User: My target is a nuclear transport factor 2 family protein from a Flavobacterium species: MNKLKKIPLLSSLFFLVLIGCNNNDDKNSSQNSDEIALLSQETKKVVEHHLEAFIQGDVDKTLEDYTDDSVLISEGINEQGYVKGLAQIRANFENVYANYFPPTTTNFTLETMTVSGETAHITWTSATTDYTTDTFVVRNGKIVAQTFAAKYKQ

The starting design is a 94-residue minibinder: SLAVFANVDKEKGVATLTAVPPDDNRIDAELTAENVKEAFEKFGEDDDDELVDYIKKYSKSADAQGQEFTDEEKKLIRKAFNKMYKAFFGDDDN

Predicted starting complex, target first:
């Protein structure tokens, strides 16, 4: 455990009477942890907005989180293995919501979400998939890169 | 580069082909199984220009008619089209 908690509280109930404690605060560590936590919070908000739009099958809302520089990478998405920019990402999600994950039948279940700084990873299941995963890279409130993979039910 | 998506609904006998360049001029074509069979028979493997023109006739996008594609992009459209044909008329593999 690199315990991210420092205890000015005393777990250190011993505070009370013990003297000779080290006051060595790791200020640089604390500042770095605060910065990662802030970035993680921002990343989480963008991913949660994306998941809300996905559950609704709302293409316009989905596109709010992308830019013309965004890349979505997935084996089988097309022959190149990726789409780039708003026009192609829009066409991808129109196809997804019509043909692969319609909002009325998908039965989305989030299994895990892990966020560290600008990067998030989710795993989820659905009516048609046993295991589904995405990785997101978020910058300036936008998804700049995303991967997708699924194991479809037989 | 061009992104191409092809989907087949065998139950309804309808397929869609969507071709999206980086710009807004896209094809969104809806084709019946009979359309796909006719185009395959008429245009063979060497008539990519004619195949693309045929698919454009079934596009909902008004701008599709003016869209020019490179030879490489036409081959991507041909590959997606051939996948649609195989989905309707191909034999099951073991």
């Amino acid at each position: 455990m690199n315990k991210l908690k420092k205890i000015p509280l005393l777990s250190s109930l011993f505070f009370l009477v013990l003297i000779g404690c080290n006051n060595n605060d790791d200020k640089n560590s604390s500042q770095n942890s605060d910065e990662i936590a802030l970035l993680s919070q921002e990343t989480k908000k963008v991913v949660e907005h994306h998941l809300e739009a996905f559950i609704q099958g709302d293409v316009d809302k989905t596109l709010e989180d992308y830019t013309d520089d965004s890349v979505l990478i997935s084996e089988g998405i097309n022959e190149q293995g990726y789409v780039k920019g708003l026009a192609q990402i829009r066409a991808n999600f129109e196809n997804v919501y019509a043909n692969y994950f319609p909002p009325t039948t998908t039965n989305f279940t989030l299994e895990t979400m892990t966020v560290s700084g600008e990067t998030a990873h989710i795993t989820w299941t659905s009516a048609t998939t046993d295991y589904t995963t995405d990785t997101f890279v978020v910058r300036n409130g936008k998804i700049v890169a995303q991967t997708f993979a699924a194991k479809y039910k037989q | 580069s061009l992104a191409v998506f092809a989907n087949v609904d065998k139950e309804k006998g309808v397929a869609t082909l969507t071709a999206v360049p980086p710009d807004d001029n896209r094809i969104d074509a809806e084709l019946t199984a009979e359309n796909v069979k006719e185009a395959f028979e008429k245009f063979g493997e060497d008539d990519d220009d004619e195949l693309v023109d045929y698919i454009k006739k079934y596009s909902k996008s008004a701008d599709a008619q003016g869209q020019e594609f490179t030879d490489e992009e036409k081959k991507l459209i041909r590959k997606a089209f051939n996948k649609m044909y195989k989905a309707f008329f191909g034999d099951d593999d073991n």

How does it sit?

Model: All structures and binding outcomes here are computed predictions, not measurements. On the binder's strands, Ala3 and Val20 meet target Gln88, Phe5 lies against target Val83, Ala91 and Asn92, Asn7 hydrogen-bonds to target Asn95, and Arg26 forms a salt bridge with target Glu94. Binder Ser1, Leu76 and Lys79 reach the target loop carrying Glu79 and Gln80. Each variant mutates the template, meaning the best binder so far.

User: How does predicted affinity compare with glycine in place of Ala3 and glutamate in place of both Phe5 and Asn7?

Model: It falls far short of the template, with no reliable placement. Trading an aromatic ring and a neutral amide for negative charges probably hurts, and glycine may loosen the first strand.

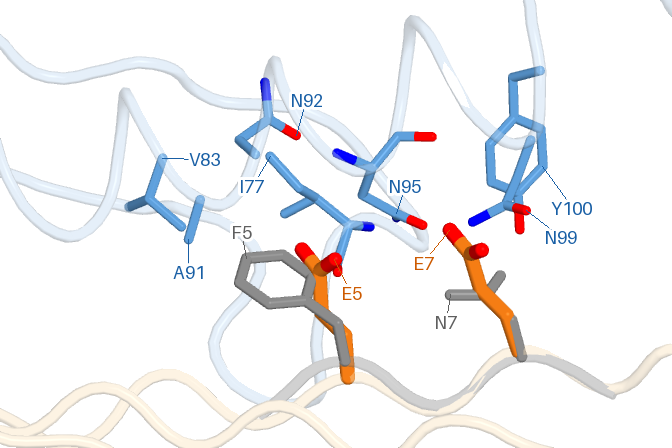
Glutamates replacing Phe5 and Asn7, overlaid on the template's pose near target Val83 and Asn95, with old side chains gray, new ones orange and target residues blue. Here and below, any dashes link polar atoms that lie close in one sampled model; the text goes by what most predictions agree on, which may be fewer bonds.

User: Is leucine in place of Ala3, with threonine in place of Pro22, a predicted gain?

Model: No, it loses predicted binding, and its position is uncertain. Leucine may crowd target Gln88, while losing proline could relax a binder loop.

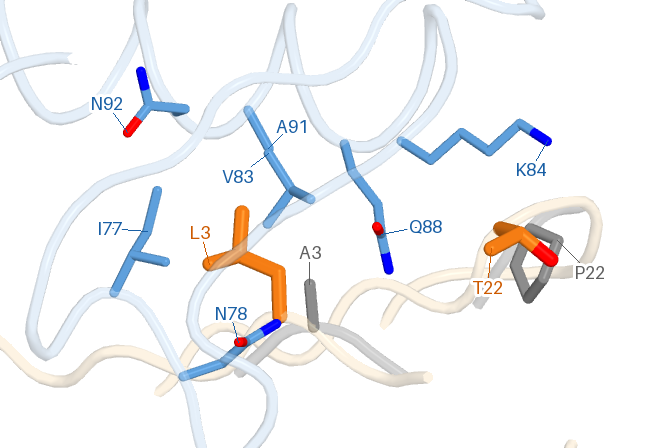
Leucine and threonine replacing Ala3 and Pro22, near target Lys84 and Gln88.

User: Does aspartate in place of Asn7, with glutamate in place of Leu76, improve modelled affinity?

Model: No, modelled affinity drops, and docking is unresolved. Aspartate lacks asparagine's hydrogen-bond donor for target Asn95, and glutamate on the third helix may repel target Glu79.

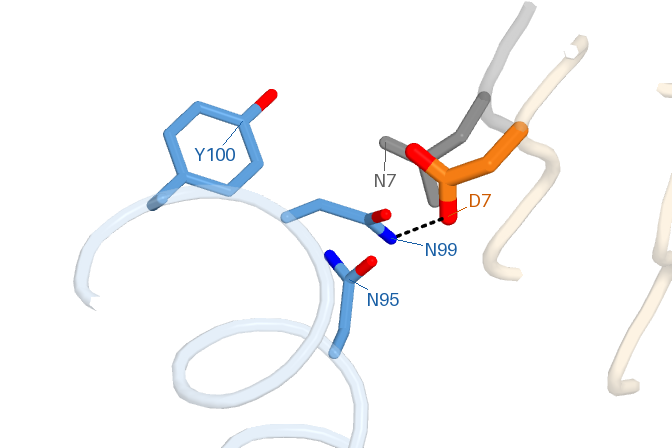
Aspartate replacing Asn7, near target Asn95 and Asn99.

User: Are glutamine in place of Val4, alanine in place of Pro21 and proline in place of Asp23 an improvement?

Model: No, a large predicted step backward, without a dependable pose. The original residues only graze the target, so contacts don't explain it; relocating proline may distort the backbone.

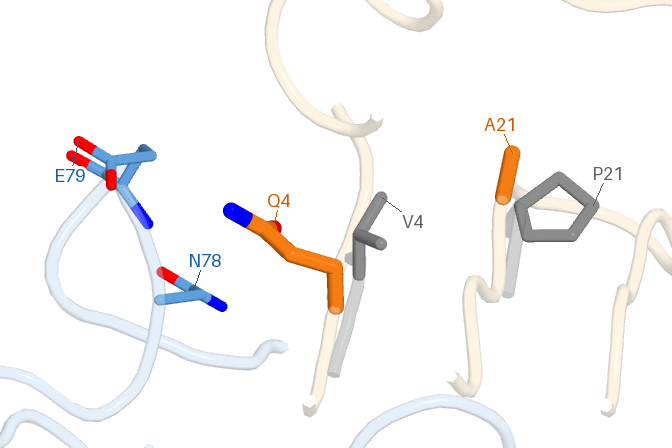
Glutamine and alanine replacing Val4 and Pro21, with target Asn78 and Glu79.

User: Is tyrosine in place of both Ala3 and Val20 expected to make the binder stick better?

Model: No, predicted binding is much worse, with no settled arrangement. Both small strand residues fit against target Gln88, where large rings may lack room.

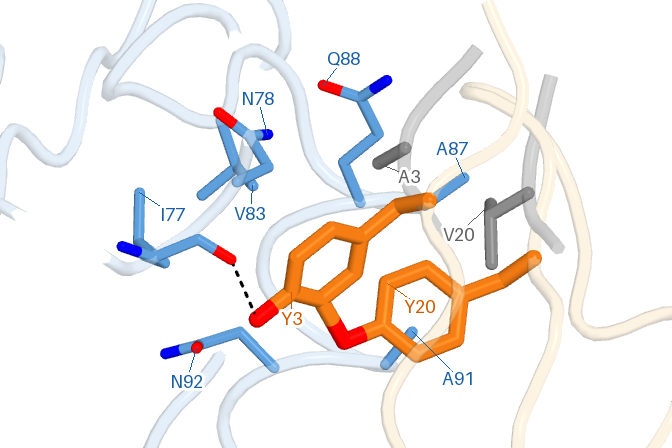
Tyrosines replacing Ala3 and Val20, near target Ala87 and Gln88.

User: Do threonine in place of Ala3, lysine in place of Arg26 and serine in place of Lys79 give a stronger predicted binder?

Model: No, it is predicted to be far weaker and cannot be placed reliably. Branched threonine may crowd target Gln88, while the shorter lysine and serine may struggle to reach target Glu94 and Glu79.

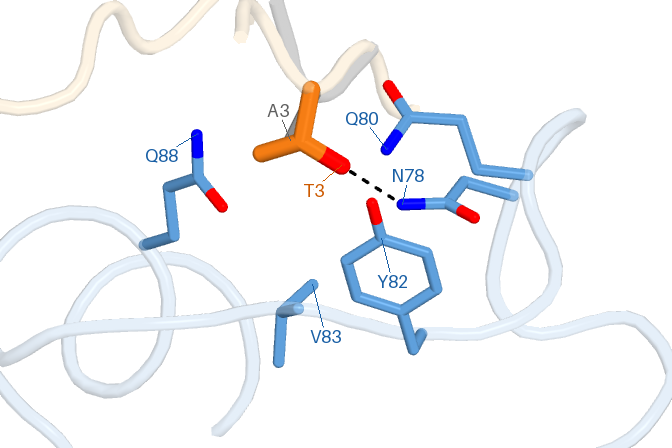
Threonine replacing Ala3, near target Val83 and Gln88.

User: How does threonine in place of Pro21, with methionine in place of Arg26, compare with the template?

Model: Its computed affinity falls short, and its pose is unclear. Pro21 only brushes the target, but uncharged methionine cannot keep arginine's salt bridge to target Glu94, a plausible cost.

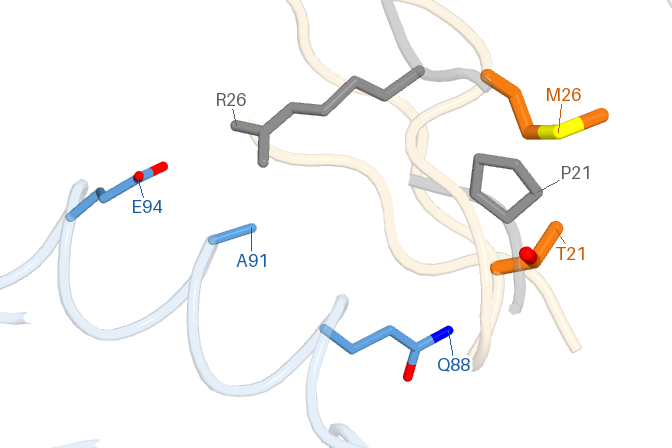
Threonine and methionine replacing Pro21 and Arg26, near target Gln88 and Glu94.

User: Are isoleucine in place of both Asn7 and Val20, and methionine in place of Arg26, a predicted gain?

Model: No, predicted binding falls sharply, leaving no trustworthy pose. Hydrophobic side chains cannot reproduce the polar links to target Asn95 and Glu94, though no mutation is isolated here.

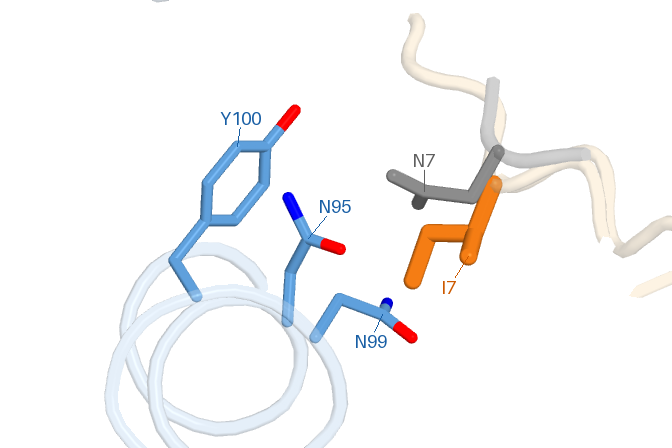
Isoleucine replacing Asn7, overlaid on the template's pose near target Asn95 and Asn99.

User: Do aspartate in place of Leu2, lysine in place of Asn7 and isoleucine in place of Leu76 improve computed affinity?

Model: No, computed affinity drops steeply, and placement is uncertain. Leu2 hardly meets the target, but lysine may overshoot target Asn95, and isoleucine may fit target Glu79 less well.

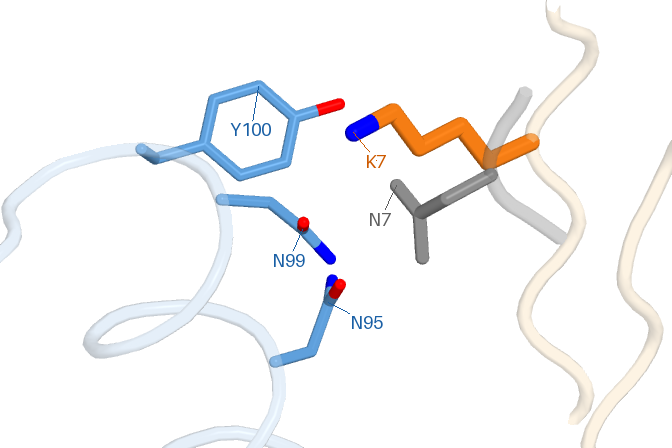
Lysine replacing Asn7, near target Asn95 and Tyr100.

User: Are tryptophan in place of Asn7, tyrosine in place of Pro22 and phenylalanine in place of Asp24 an improvement?

Model: No, a major predicted setback, with docking unresolved. Tryptophan probably disrupts the hydrogen bond to target Asn95, and the other rings, at positions skimming target Ala87, may stay exposed.

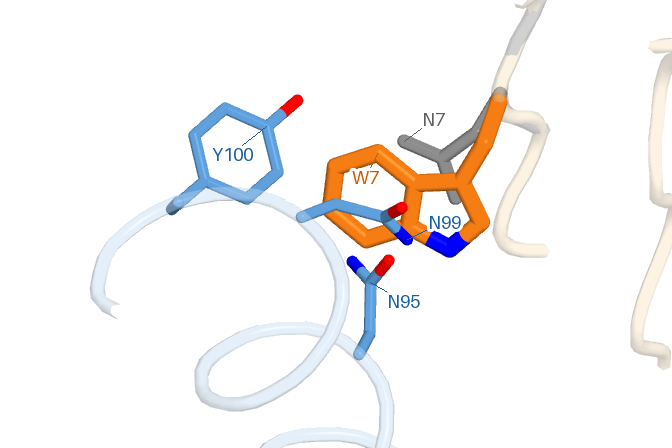
Tryptophan replacing Asn7, overlaid on the template's pose near target Asn95 and Tyr100.

User: Do glutamate in place of Asn35, aspartate in place of Glu41 and alanine in place of Lys57 help predicted binding?

Model: Yes, predicted binding improves, and this variant becomes the template. These positions in the first two helices make no lasting target contact before or after, so the effect is presumably indirect.

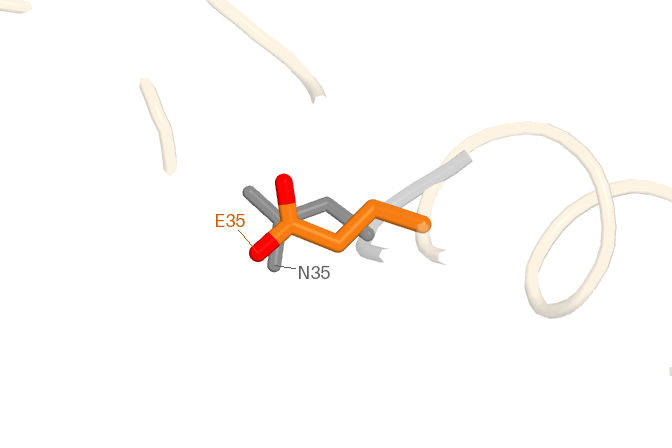
Glutamate replacing Asn35, with no target residue close enough to draw.

User: Do serine in place of Pro21, glutamate in place of Pro22 and aspartate in place of Gly44 give a stronger modelled binder?

Model: Yes, it is modelled as stronger, and all three carry forward. Binder Glu22 now rests against target Lys84, where opposite charges may help. Binder Ser21 remains peripheral and Asp44 makes no steady contact. Elsewhere, binder Ser1 gains contact with target Tyr82 and a hydrogen bond to Gln88, and binder Leu76 reaches target Gln80.

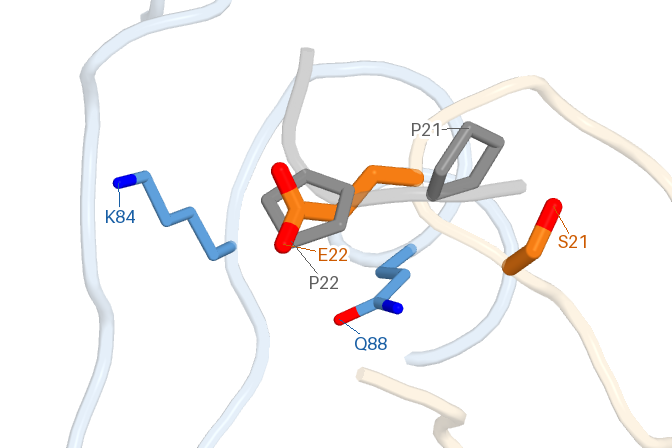
Serine and glutamate replacing Pro21 and Pro22, near target Lys84 and Gln88.

User: How do methionine in place of Val20, glutamate in place of Leu76 and arginine in place of Lys79 compare with this template?

Model: Predicted affinity falls far short, without a clear pose. Methionine may be too long for valine's spot against target Ala87, Gln88 and Ala91, and glutamate may repel target Glu79.

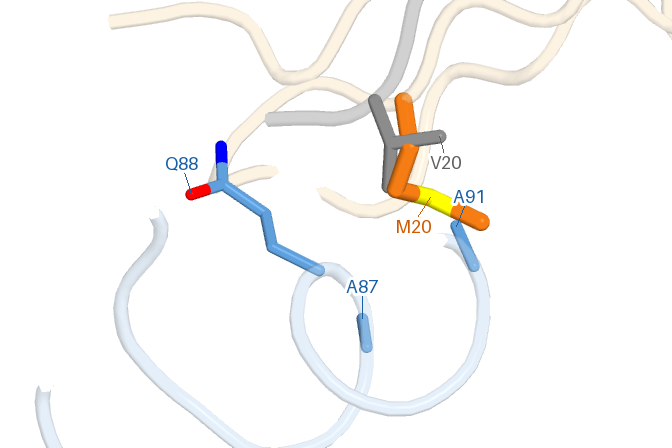
Methionine replacing Val20, near target Ala87, Gln88 and Ala91.

User: Are isoleucine in place of Ser1 and leucine in place of both Val4 and Asp24 a predicted gain?

Model: No, the variant loses much predicted binding and has no reliable placement. Isoleucine lacks the hydroxyl that hydrogen-bonds to target Gln88, and replacing Asp24 may disturb contact with target Ala87.

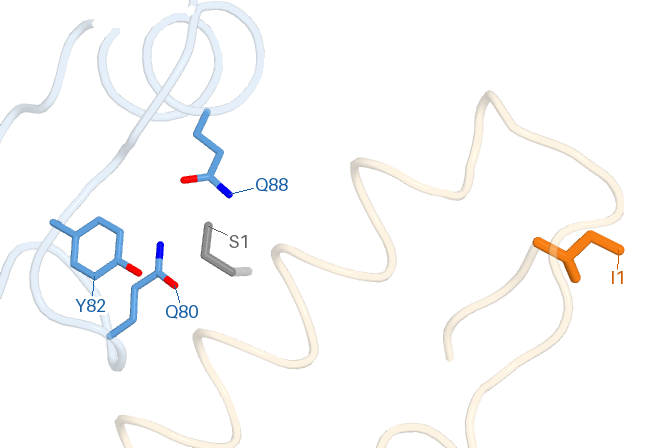
Isoleucine replacing Ser1, overlaid on the template's pose near target Tyr82 and Gln88.

User: Do glutamate in place of Ser1, aspartate in place of Glu22 and asparagine in place of Asp24 improve expected affinity?

Model: No, expected affinity drops greatly, and the arrangement is uncertain. Glutamate may be too large beside target Tyr82 and Gln88, and aspartate too short for target Lys84.

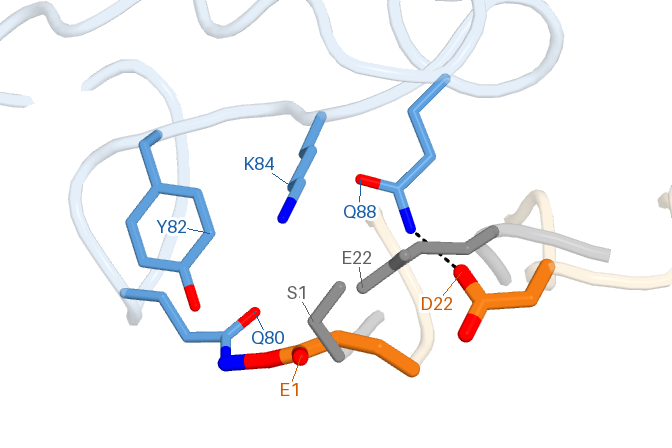
Glutamate and aspartate replacing Ser1 and Glu22, near target Tyr82, Lys84 and Gln88.

User: Are valine in place of Asp24, phenylalanine in place of Leu76 and aspartate in place of Ala80 an improvement?

Model: No, a large predicted step backward, with no settled pose. The third helix gains bulk and negative charge where it meets target Glu79, and either could interfere.

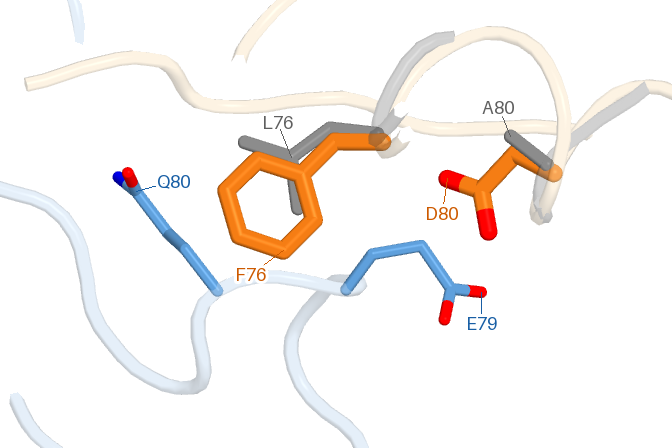
Phenylalanine and aspartate replacing Leu76 and Ala80, overlaid on the template's pose near target Glu79 and Gln80.

User: Do serine in place of Val4, leucine in place of Glu22 and proline in place of Lys83 help modelled binding?

Model: No, modelled binding is much worse. Serine still only grazes the target and leucine keeps contact with target Lys84, but proline loses the salt bridge to target Glu79 and may distort the third helix. Binder Ser1 and Leu76 also lose their packing against target Tyr82 and Gln80.

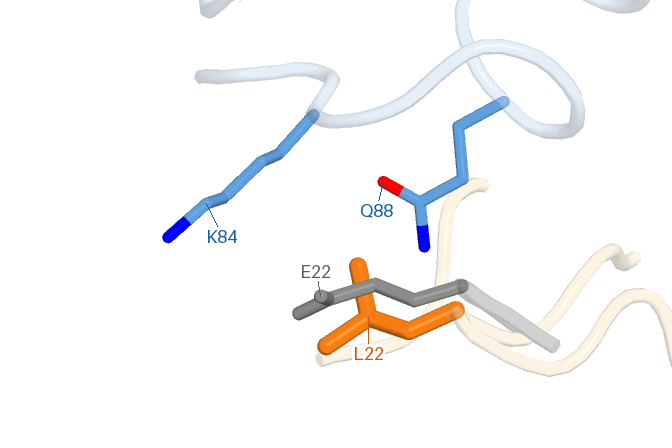
Leucine replacing Glu22, near target Lys84 and Gln88.

User: Does glycine in place of Ala39, with leucine in place of Phe69, give a stronger predicted binder?

Model: Yes, it is predicted to be stronger and becomes the template. Neither position, in the first helix and a loop respectively, steadily touches the target, so the binder may settle differently. Its Val4 gains packing and a backbone-to-backbone hydrogen bond with target Glu79, while its Phe5 trades target Val83 for Ile77.

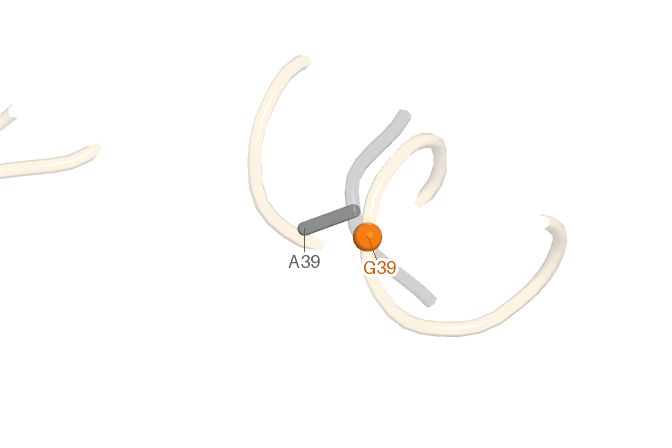
Glycine replacing Ala39, with no target residue close enough to draw.

User: Which design is best overall?

Model: This latest one, predicted to bind far better than the start, with a confidently modelled interface. It carries Ser21, Glu22, Glu35, Gly39, Asp41, Asp44, Ala57 and Leu69: SLAVFANVDKEKGVATLTAVSEDDNRIDAELTAEEVKEGFDKFDEDDDDELVDYIKAYSKSADAQGQELTDEEKKLIRKAFNKMYKAFFGDDDN

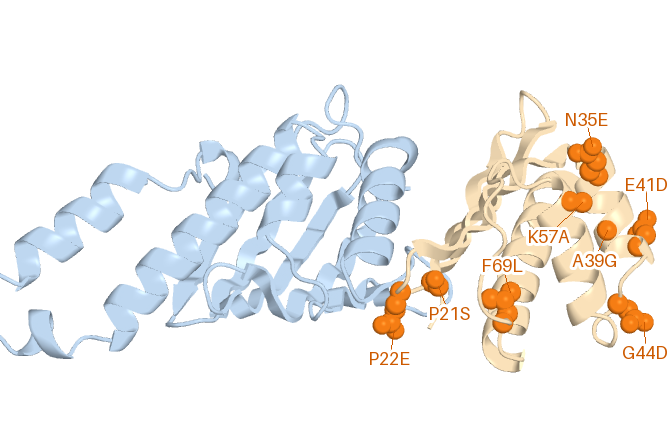
The final complex, with the target pale blue, the binder pale orange and side chains differing from the start as orange spheres.

User: What does this target want from a binder?

Model: The predictions favor compact Ala3 and Val20 against target Gln88, with Ser1 hydrogen-bonding there. They favor aromatic Phe5 between target Ile77 and Ala91, the Asn7 amide at target Asn95, and Val4's backbone paired with target Glu79. Charges are complementary: binder Arg26 meets target Glu94, binder Glu22 meets target Lys84, and binder Lys79 and Lys83, beside hydrophobic Leu76, bridge to target Glu79.

They disfavor bulk at binder positions 3 and 20, replacing Ser1, Asn7 or Arg26, and acids or proline on the helix face toward target Glu79. Since mutations come in groups, these individual preferences are inferences. The predicted gains come from keeping the central contacting residues while changing the rim and positions away from the interface.